# Antibody recognition of chloroplast translation initiation factor IF-1

Target, chloroplastic translation initiation factor IF-1: MKKQNLIEMEGIVTESLPNAMFRVSLDNGCQVLAHISGKIRRNYIRILPGDKVKVELSPYDLTKGRITYRLRMKTTNG

Starting antibody Fv, numbered sequentially along its heavy chain (HC) and light chain (LC): VH: EVKLEESGGGLVQPGGSMKLSCVASGFTSDHYKFNWVRQSPEKGLEWVAEIEIYEDDSVTYYAESVKGRFTISSDKSKRSVYLQMNNLRAEDTGIYFCSLNTIDSQYWGQGTLVTVSS VL: QAVVTQESALTTSPGETVTLTCRSSTGAITTSNSVNWVQEKPDHLFTGLIGGTNKRFPGVPARFSGSLIGDKAALTITGAQTDDEAIYFCALPYDGAAVFGGGTKLTVL

Computed backbone of the complex, before any changes:
């Protein structure tokens, strides 16, 4: 079957760009250019700089990916 | 057998518009990408635009030289990709190729000639 | 503005090993840059050879291999054949876009 398990990584959104694109600094230090997935768009999840996200990397270009989850970031009062 | 066939090229005056089509048959994948690439004597091979297609979304990318003038789009049910070209310039003249990538393969069409001349 | 540079022409003989290179103006090519190699034969017949820097596409002869050598990407033909005479292009990703090199004309005499 043609189903592929794409590489998923976590990272921090560093910049919002036009057309719902974002720069994400992955936990391994690499930077990627990411678009939001259809799931994120359909659920009206807003992505902002500073958010921790899960990014699915493009197998065609590991410097591109798509944001598939906005991970919960706890805000500490301290 | 995967086959790609471009169409829609021809002669157009500067400032005009043209739409290219590419039909890909014989492949099965729920994640793939199309590219438009053009070739001219002056600039050699030049990447123009890409659409990467996922099951539930797609994303497009454009060369700086065509942003705002060209639009890549797809029709998943027809396995087709299109390039709408507006406000054409003489430097857009060339042979336009579509290519298809699946996870493990790459395919190219034979090209369609676009001539932008007064 | 990335510029991708390739040798303009190389000559080899049947049976010899030849290496074509691909250099980026923006710095060293690394494993994070998915290098693509494409062959052009007359008339405008393009065939994909290598994706992901070192992965041969199906049907591509094993004599073709892709690698990184120093700061450059490389396409090596081990045991060149006369029908390998063609123009070879590399393409590099750059900030969501792709950039082709100028192509290397390989002559096999």
């Amino acid at each position: 079957m043609k189903k592929q398990n794409l590489i998923e990584m976590e990272g921090i959104v560093t910049e919002s760009l036009p057309n719902a694109m974002f720069r994400v600094s992955l936990d391994n230090g690499c930077q990627v250019l990411a678009h939001i997935s259809g799931k994120i768009r359909r659920n009206y999840i807003r992505i902002l700089p500073g958010d921790k996200v899960k990014v699915e990397l493009s197998p065609y270009d590991l410097t591109k990916g798509r944001i598939t989850y906005r991970l919960r970031m706890k805000t500490t009062n301290g | 057998e995967v086959k790609l066939e471009e169409s829609g090229g021809g002669l157009v005056q500067p400032g005009g518009s043209m739409k290219l089509s590419c039909v890909a048959s014989g492949f099965t994948s729920d994640h793939y990408k199309f590219n438009w690439v053009r070739q001219s004597p002056e600039k050699g091979l030049e990447w123009v635009a890409e659409i990467e297609i996922y099951e539930d979304d797609s994303v497009t990318y454009y060369a700086e030289s065509v942003k705002g003038r060209f639009t890549i789009s797809s029709d998943k049910s027809k396995r087709s990709v299109y390039l709408q070209m507006n406000n054409l310039r003489a430097e857009d003249t060339g042979i336009y190729f579509c290519s298809l990538n699946t996870i493990d393969s790459q395919y190219w069409g034979q090209g369609t000639l676009v001539t932008v001349s007064s | 503005q990335a510029v991708v540079t390739q040798e303009s022409a190389l000559t080899t003989s049947p049976g010899e090993t030849v290496t074509l290179t691909c250099r980026s103006s923006t710095g060293a090519i690394t494993t994070s840059n998915s290098v693509n190699w494409v062959q052009e034969k007359p008339d405008h017949l393009f065939t994909g050879l290598i994706g992901g820097t070192n992965k041969r596409f199906p049907g591509v002869p094993a004599r073709f291999s892709g690698s990184l050598i120093g700061d450059k990407a490389a396409l090596t033909i081990t045991g060149a054949q006369t029908d390998d005479e063609a123009i070879y292009f590399c393409a590099l990703p750059y900030d969501g876009a792709a950039v082709f090199g100028g192509g290397t004309k390989l002559t096999v005499l």

All structures and binding effects here are predicted by computation; none comes from experiment.

## HC Glu50Trp and HC Tyr54Trp

The first candidate has tryptophan in place of both HC Glu50, which forms a salt bridge with target Lys64, and HC Tyr54, which rests against target His35 and Arg66 from the CDR-H2 loop.

Predicted affinity increases, and this becomes the template, the best design so far and the basis for further swaps. HC Trp50 lies against Lys64 without the salt bridge, while HC Trp54 extends its reach to target Leu6, Glu56, Ser58 and Gly65. The broader ring plausibly covers this surface better, although the swaps' effects cannot be separated.

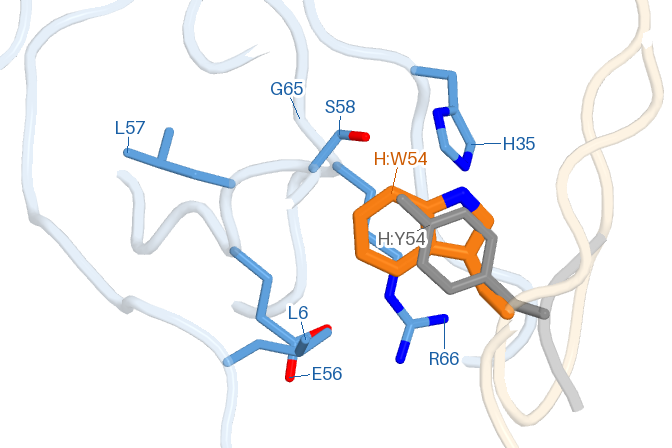
HC Tyr54Trp beside target Leu6, His35, Glu56 and Arg66, with the old side chain gray, the new one orange and target residues blue. Only one of the repeated predictions is pictured each time, with dashes for its possible hydrogen bonds; some don't hold up in repeat predictions, and the text doesn't count them.

## HC Trp54Tyr and LC Ser34Asn

Tyrosine returns in place of HC Trp54, which spans the patch around target His35. Asparagine replaces LC Ser34, a CDR-L1 residue at the fringe of the target's Pro59–Leu62 loop.

The candidate is expected to be a much weaker binder and is dropped. No reliable complex emerges. Lost ring area may contribute, but the starting antibody docks with tyrosine here, so the asparagine or the combination may also matter.

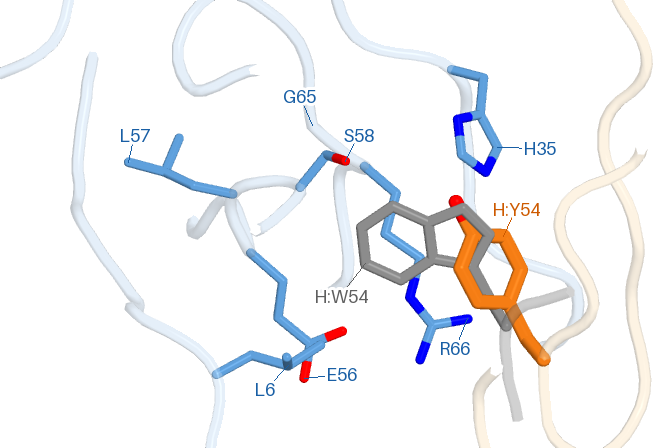
HC Trp54Tyr, laid onto the template's pose, near target Leu6, His35 and Arg66.

## HC Asp56Arg and HC Val59Pro

This candidate carries arginine in place of HC Asp56 and proline in place of HC Val59. The aspartate pairs with target Arg42 and Arg66 and hydrogen-bonds to the Lys39 backbone; the valine touches target His35.

Predicted affinity decreases sharply, so the template stands. The binding position becomes uncertain. Arginine would probably be repelled by this basic patch, and proline could distort CDR-H2.

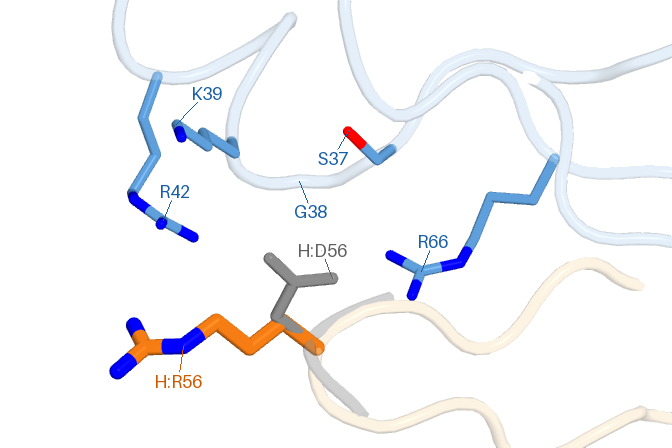
HC Asp56Arg with target Lys39, Arg42 and Arg66.

## HC Asp57Tyr and LC Ser32His

Tyrosine goes in place of HC Asp57, which hydrogen-bonds to target His35 and the Gly38 backbone and pairs with Arg66. Histidine replaces LC Ser32, which only grazes target Asp61–Thr63.

A much weaker binder is expected, and neither swap is kept. HC Tyr57 leans on target His35 and Arg41, and LC His32 meets target Cys30. HC Glu55 picks up Arg66, but HC Asp56 loses its bonds to Lys39 and Arg42. A bulky neutral ring seems a poor substitute for the carboxylate in this polar network.

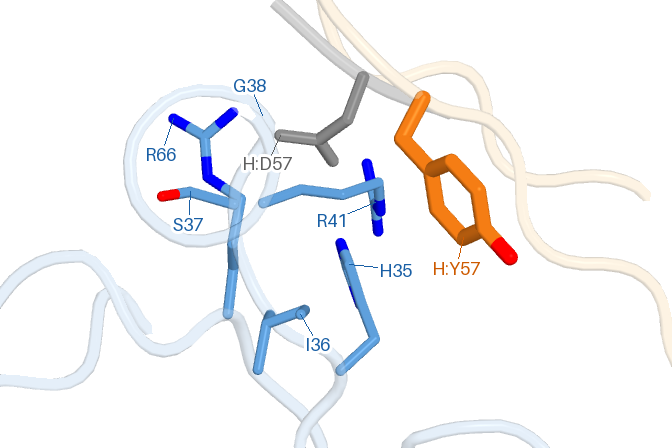
HC Asp57Tyr among target His35, Gly38, Arg41 and Arg66.

## HC Trp54Leu and HC Ile103Ala

Here leucine stands in place of HC Trp54, the ring against target His35 and Arg66, and alanine in place of HC Ile103, which contacts target Gln4 and Pro59 from CDR-H3.

The template stays, as predicted affinity decreases steeply. The candidate finds no dependable docking arrangement. Both swaps shrink hydrophobic side chains, so reduced surface contact is a likely cause.

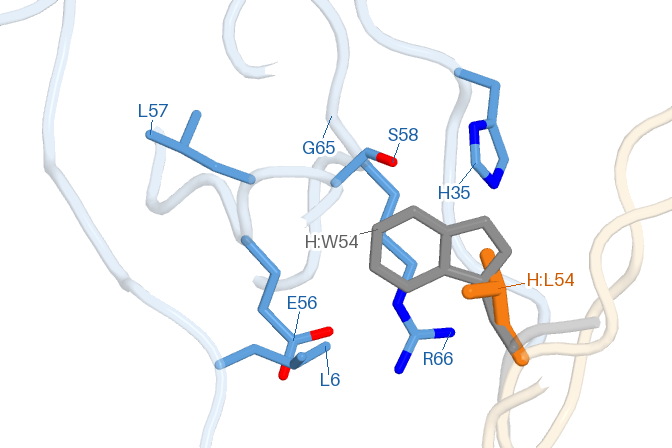
HC Trp54Leu, laid onto the template's pose, near target Leu6, His35 and Arg66.

## HC Asp30Ala and HC Asp56Asn

Alanine is introduced in place of HC Asp30, beside target Met1, and asparagine in place of HC Asp56, the partner of target Arg42 and Arg66.

This pair is expected to give a far weaker binder and is set aside. HC Ala30 still touches Met1, whereas HC Asn56 hardly reaches either arginine. Asparagine keeps aspartate's shape without its charge, suggesting that charge matters here, though the other swap removes an acid too.

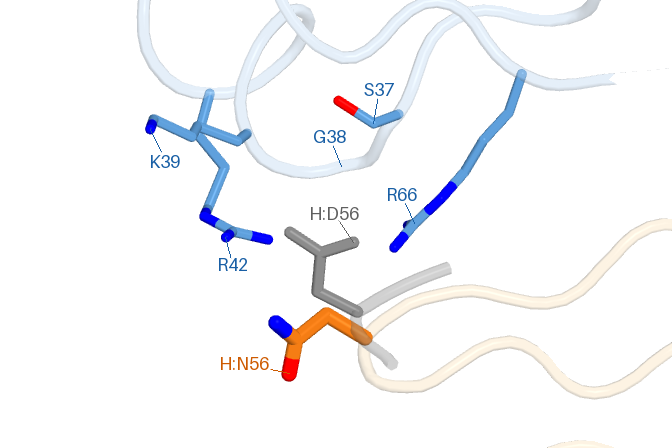
HC Asp56Asn facing target Arg42 and Arg66.

## HC Lys33Glu and HC Trp50Glu

The next candidate has glutamate in place of both HC Lys33, which lies against target Tyr60 from CDR-H1, and HC Trp50, which lies against target Lys64.

It is expected to be a stronger binder and becomes the template. HC Glu33 keeps the Tyr60 contact, and HC Glu50 restores the Lys64 salt bridge. HC Val59 and framework residue HC Tyr61 regain target Met21. Removing a positive charge and adding acids probably suits the neighbourhood of Lys64, but neither swap can take sole credit.

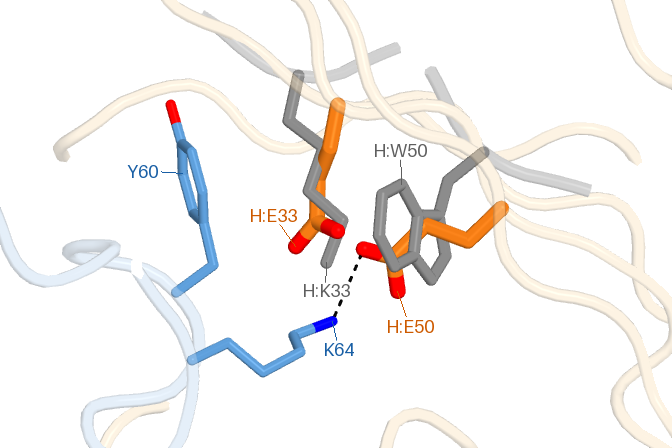
HC Lys33Glu and HC Trp50Glu with target Tyr60 and Lys64.

## HC His31Ala and HC Ser58His

Alanine sits in place of HC His31, which contacts target Leu6, Pro59 and Tyr60 and hydrogen-bonds to Gln4 and, through its backbone, Tyr60. Histidine replaces HC Ser58, only marginally in touch with target His35.

Predicted affinity decreases greatly, and both swaps are discarded. The complex cannot be modelled with confidence. Alanine presumably leaves a gap beside Pro59 and Tyr60, while the new histidine might crowd CDR-H2.

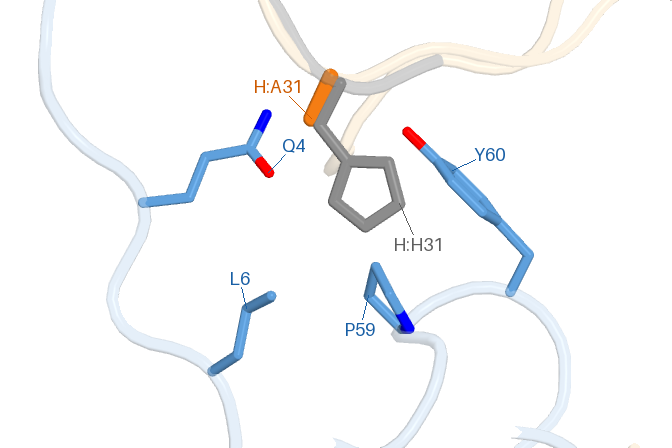
HC His31Ala, laid onto the template's pose, near target Gln4, Leu6, Pro59 and Tyr60.

## HC Glu33Gly and HC Glu52Leu

This candidate puts glycine in place of HC Glu33, next to target Tyr60, and leucine in place of HC Glu52, which hydrogen-bonds to target Ser58.

It is expected to be a weaker binder, leaving the template unchanged. HC Gly33 makes a backbone hydrogen bond to Tyr60, and HC Leu52 touches Tyr60 and target Lys64. HC His31 now bonds to Ser58. These gains apparently fail to repay the loss of both acidic side chains.

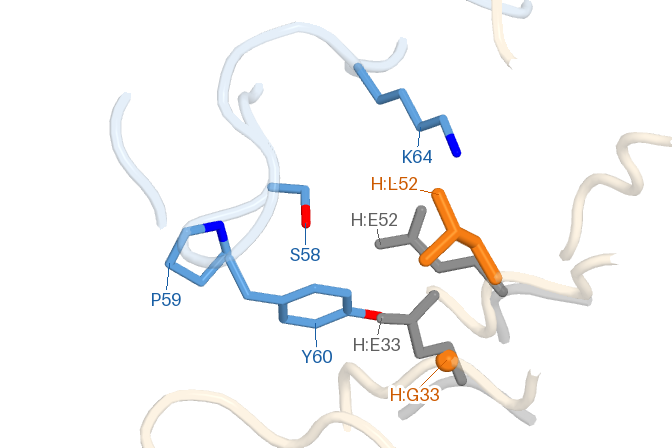
HC Glu52Leu and HC Glu33Gly around target Ser58, Tyr60 and Lys64.

## HC Val59Asn and LC Pro93Ala

Asparagine appears in place of HC Val59, which contacts target Met21 and His35, and alanine in place of LC Pro93, which rests on target Asp61 from CDR-L3.

With a large decrease in predicted affinity, the candidate goes no further. HC Asn59 keeps His35 but loses Met21, and LC Ala93 scarcely reaches Asp61, although HC Glu52 gains a salt bridge to target Lys64. A polar amide probably suits methionine poorly, and losing proline may loosen CDR-L3.

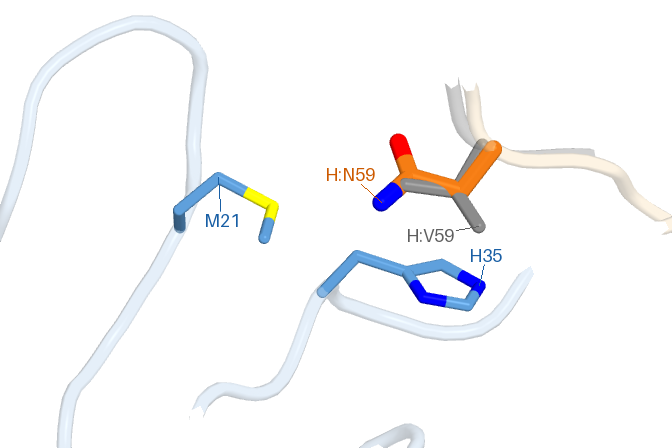
HC Val59Asn beside target Met21 and His35.

## HC Tyr32Gly and LC Asp95Glu

The swaps are glycine in place of HC Tyr32, which just brushes target Tyr60, and glutamate in place of LC Asp95, the salt-bridge partner of target Arg23.

Predicted affinity decreases, so the template is retained. LC Glu95 preserves the bridge, touches target Leu33 and adds backbone hydrogen bonds to target Asp61 and Thr63. HC Gly32 remains peripheral, but HC His31 and HC Ile103 lose their backbone bonds to Tyr60, amid other new polar contacts. Glycine may leave CDR-H1 too flexible to hold its shape.

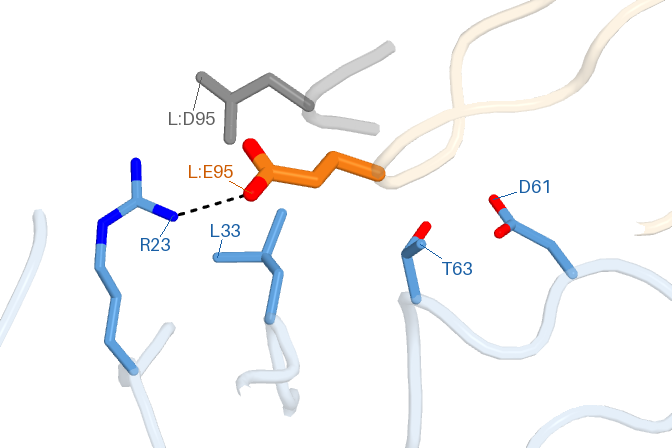
LC Asp95Glu with target Arg23, Leu33, Asp61 and Thr63.

## HC His31Lys and HC Thr102Ile

Lysine is tried in place of HC His31, which nestles against target Pro59 and Tyr60, together with isoleucine in place of HC Thr102, at the very edge of Tyr60.

The expected result is a much weaker binder, and it is not carried forward. No trustworthy binding geometry is found. Lysine, like alanine, lacks the flat ring that may suit position 31, but neither is tested alone.

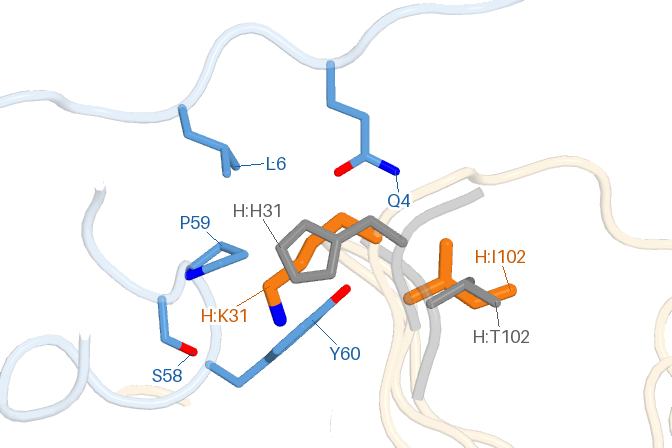
HC His31Lys and HC Thr102Ile near target Gln4, Pro59 and Tyr60.

## HC Tyr32Phe and HC Glu33Thr

This candidate has phenylalanine in place of HC Tyr32, which only skims target Tyr60, and threonine in place of HC Glu33, which lies against it.

Predicted affinity increases, making this the new template. Both new residues meet Tyr60 much as the old ones do, so the contacts do not explain the gain. Position 33 evidently need not be acidic.

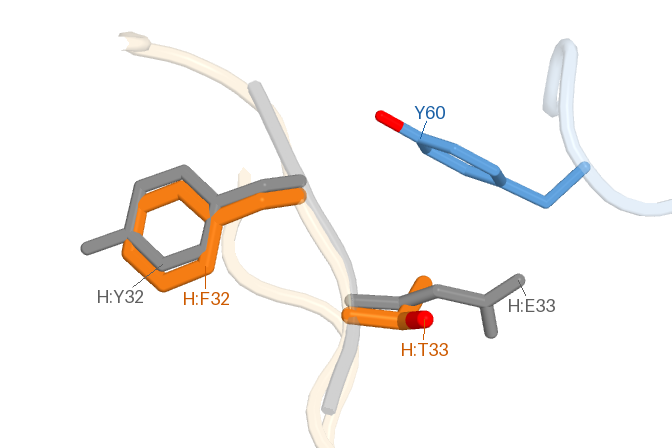
HC Glu33Thr and HC Tyr32Phe next to target Tyr60.

## HC Ile103Glu and LC Gly96Glu

Glutamate goes in place of both HC Ile103, which touches target Gln4 and Pro59, and LC Gly96, whose backbone hydrogen-bonds to target Lys64.

The candidate is expected to be a far weaker binder, and the template holds. HC Glu103 keeps Gln4 and a backbone bond to target Tyr60 but loses Pro59. LC Glu96 meets target Leu33, and Lys64 loses both the backbone bond and its bridge to HC Glu50. Position 103 probably needs a nonpolar side chain, and position 96 may have little room for any.

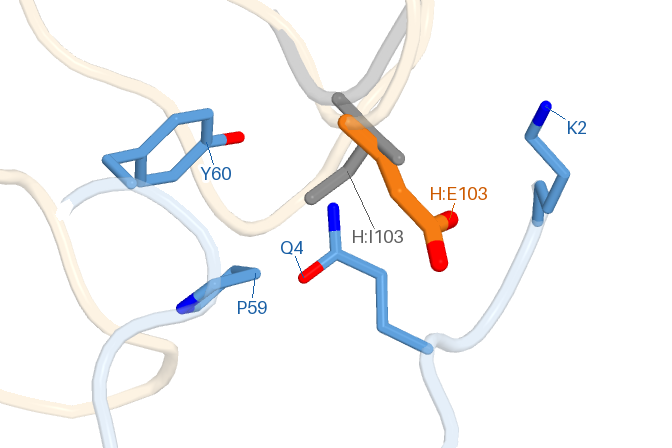
HC Ile103Glu near target Gln4, Pro59 and Tyr60.

## HC Glu52Met and HC Thr102Lys

Methionine stands in place of HC Glu52, the hydrogen-bond partner of target Ser58, and lysine in place of HC Thr102, which makes only glancing contact with target Tyr60.

Predicted affinity decreases markedly, and neither swap is adopted. HC Met52 lies against Ser58 and target Lys64 without the hydrogen bond, while HC Lys102 stays peripheral. As with leucine, a nonpolar residue at 52 appears to suit this polar spot poorly, though the added positive charge may also cost.

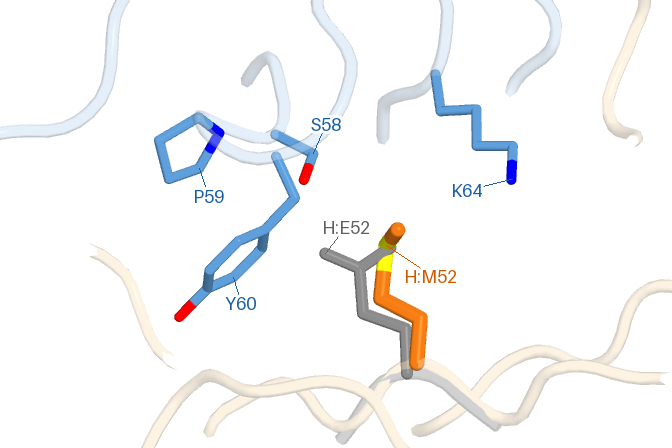
HC Glu52Met among target Ser58, Tyr60 and Lys64.

## The final design

The best design has phenylalanine in place of HC Tyr32, threonine in place of HC Lys33 and tryptophan in place of HC Tyr54. Its interface is modelled with confidence, and it is expected to be a much stronger binder than the starting antibody.

Final sequence: VH: EVKLEESGGGLVQPGGSMKLSCVASGFTSDHFTFNWVRQSPEKGLEWVAEIEIWEDDSVTYYAESVKGRFTISSDKSKRSVYLQMNNLRAEDTGIYFCSLNTIDSQYWGQGTLVTVSS VL: QAVVTQESALTTSPGETVTLTCRSSTGAITTSNSVNWVQEKPDHLFTGLIGGTNKRFPGVPARFSGSLIGDKAALTITGAQTDDEAIYFCALPYDGAAVFGGGTKLTVL

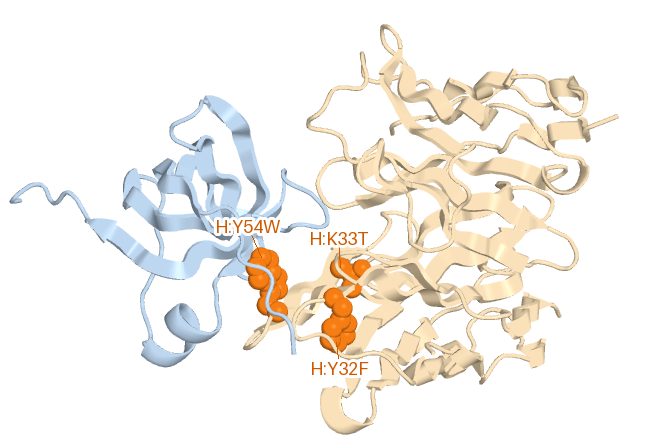
The whole final complex, with the target pale blue, the antibody pale orange and side chains that differ from the start as orange spheres.

## What the target wants from a binder

Because every swap has a companion, preferences at single positions are inferences. The predictions favor acids facing the target's basic residues: HC Glu50 at Lys64, HC Asp56 at Arg42 and Arg66, HC Glu55 and HC Asp57 at Arg66, and LC Asp95 at Arg23. HC Glu52 supplies a polar partner for target Ser58.

They also favor a broad aromatic ring at HC 54, spanning target Leu6, His35 and Arg66, with HC Val59 and HC Tyr61 covering target Met21. The target's Pro59–Asp61 loop is best enclosed by HC His31, a compact HC Thr33, a nonpolar HC Ile103 and LC Pro93, with an aromatic residue retained at HC 32.

The predictions argue against neutralizing or reversing the acids at HC 52, 56 and 57, shrinking HC 31, 54 or 103, and making HC 59 polar. Extra acid is not favored everywhere: HC 103 is better left nonpolar, and LC 96 as glycine.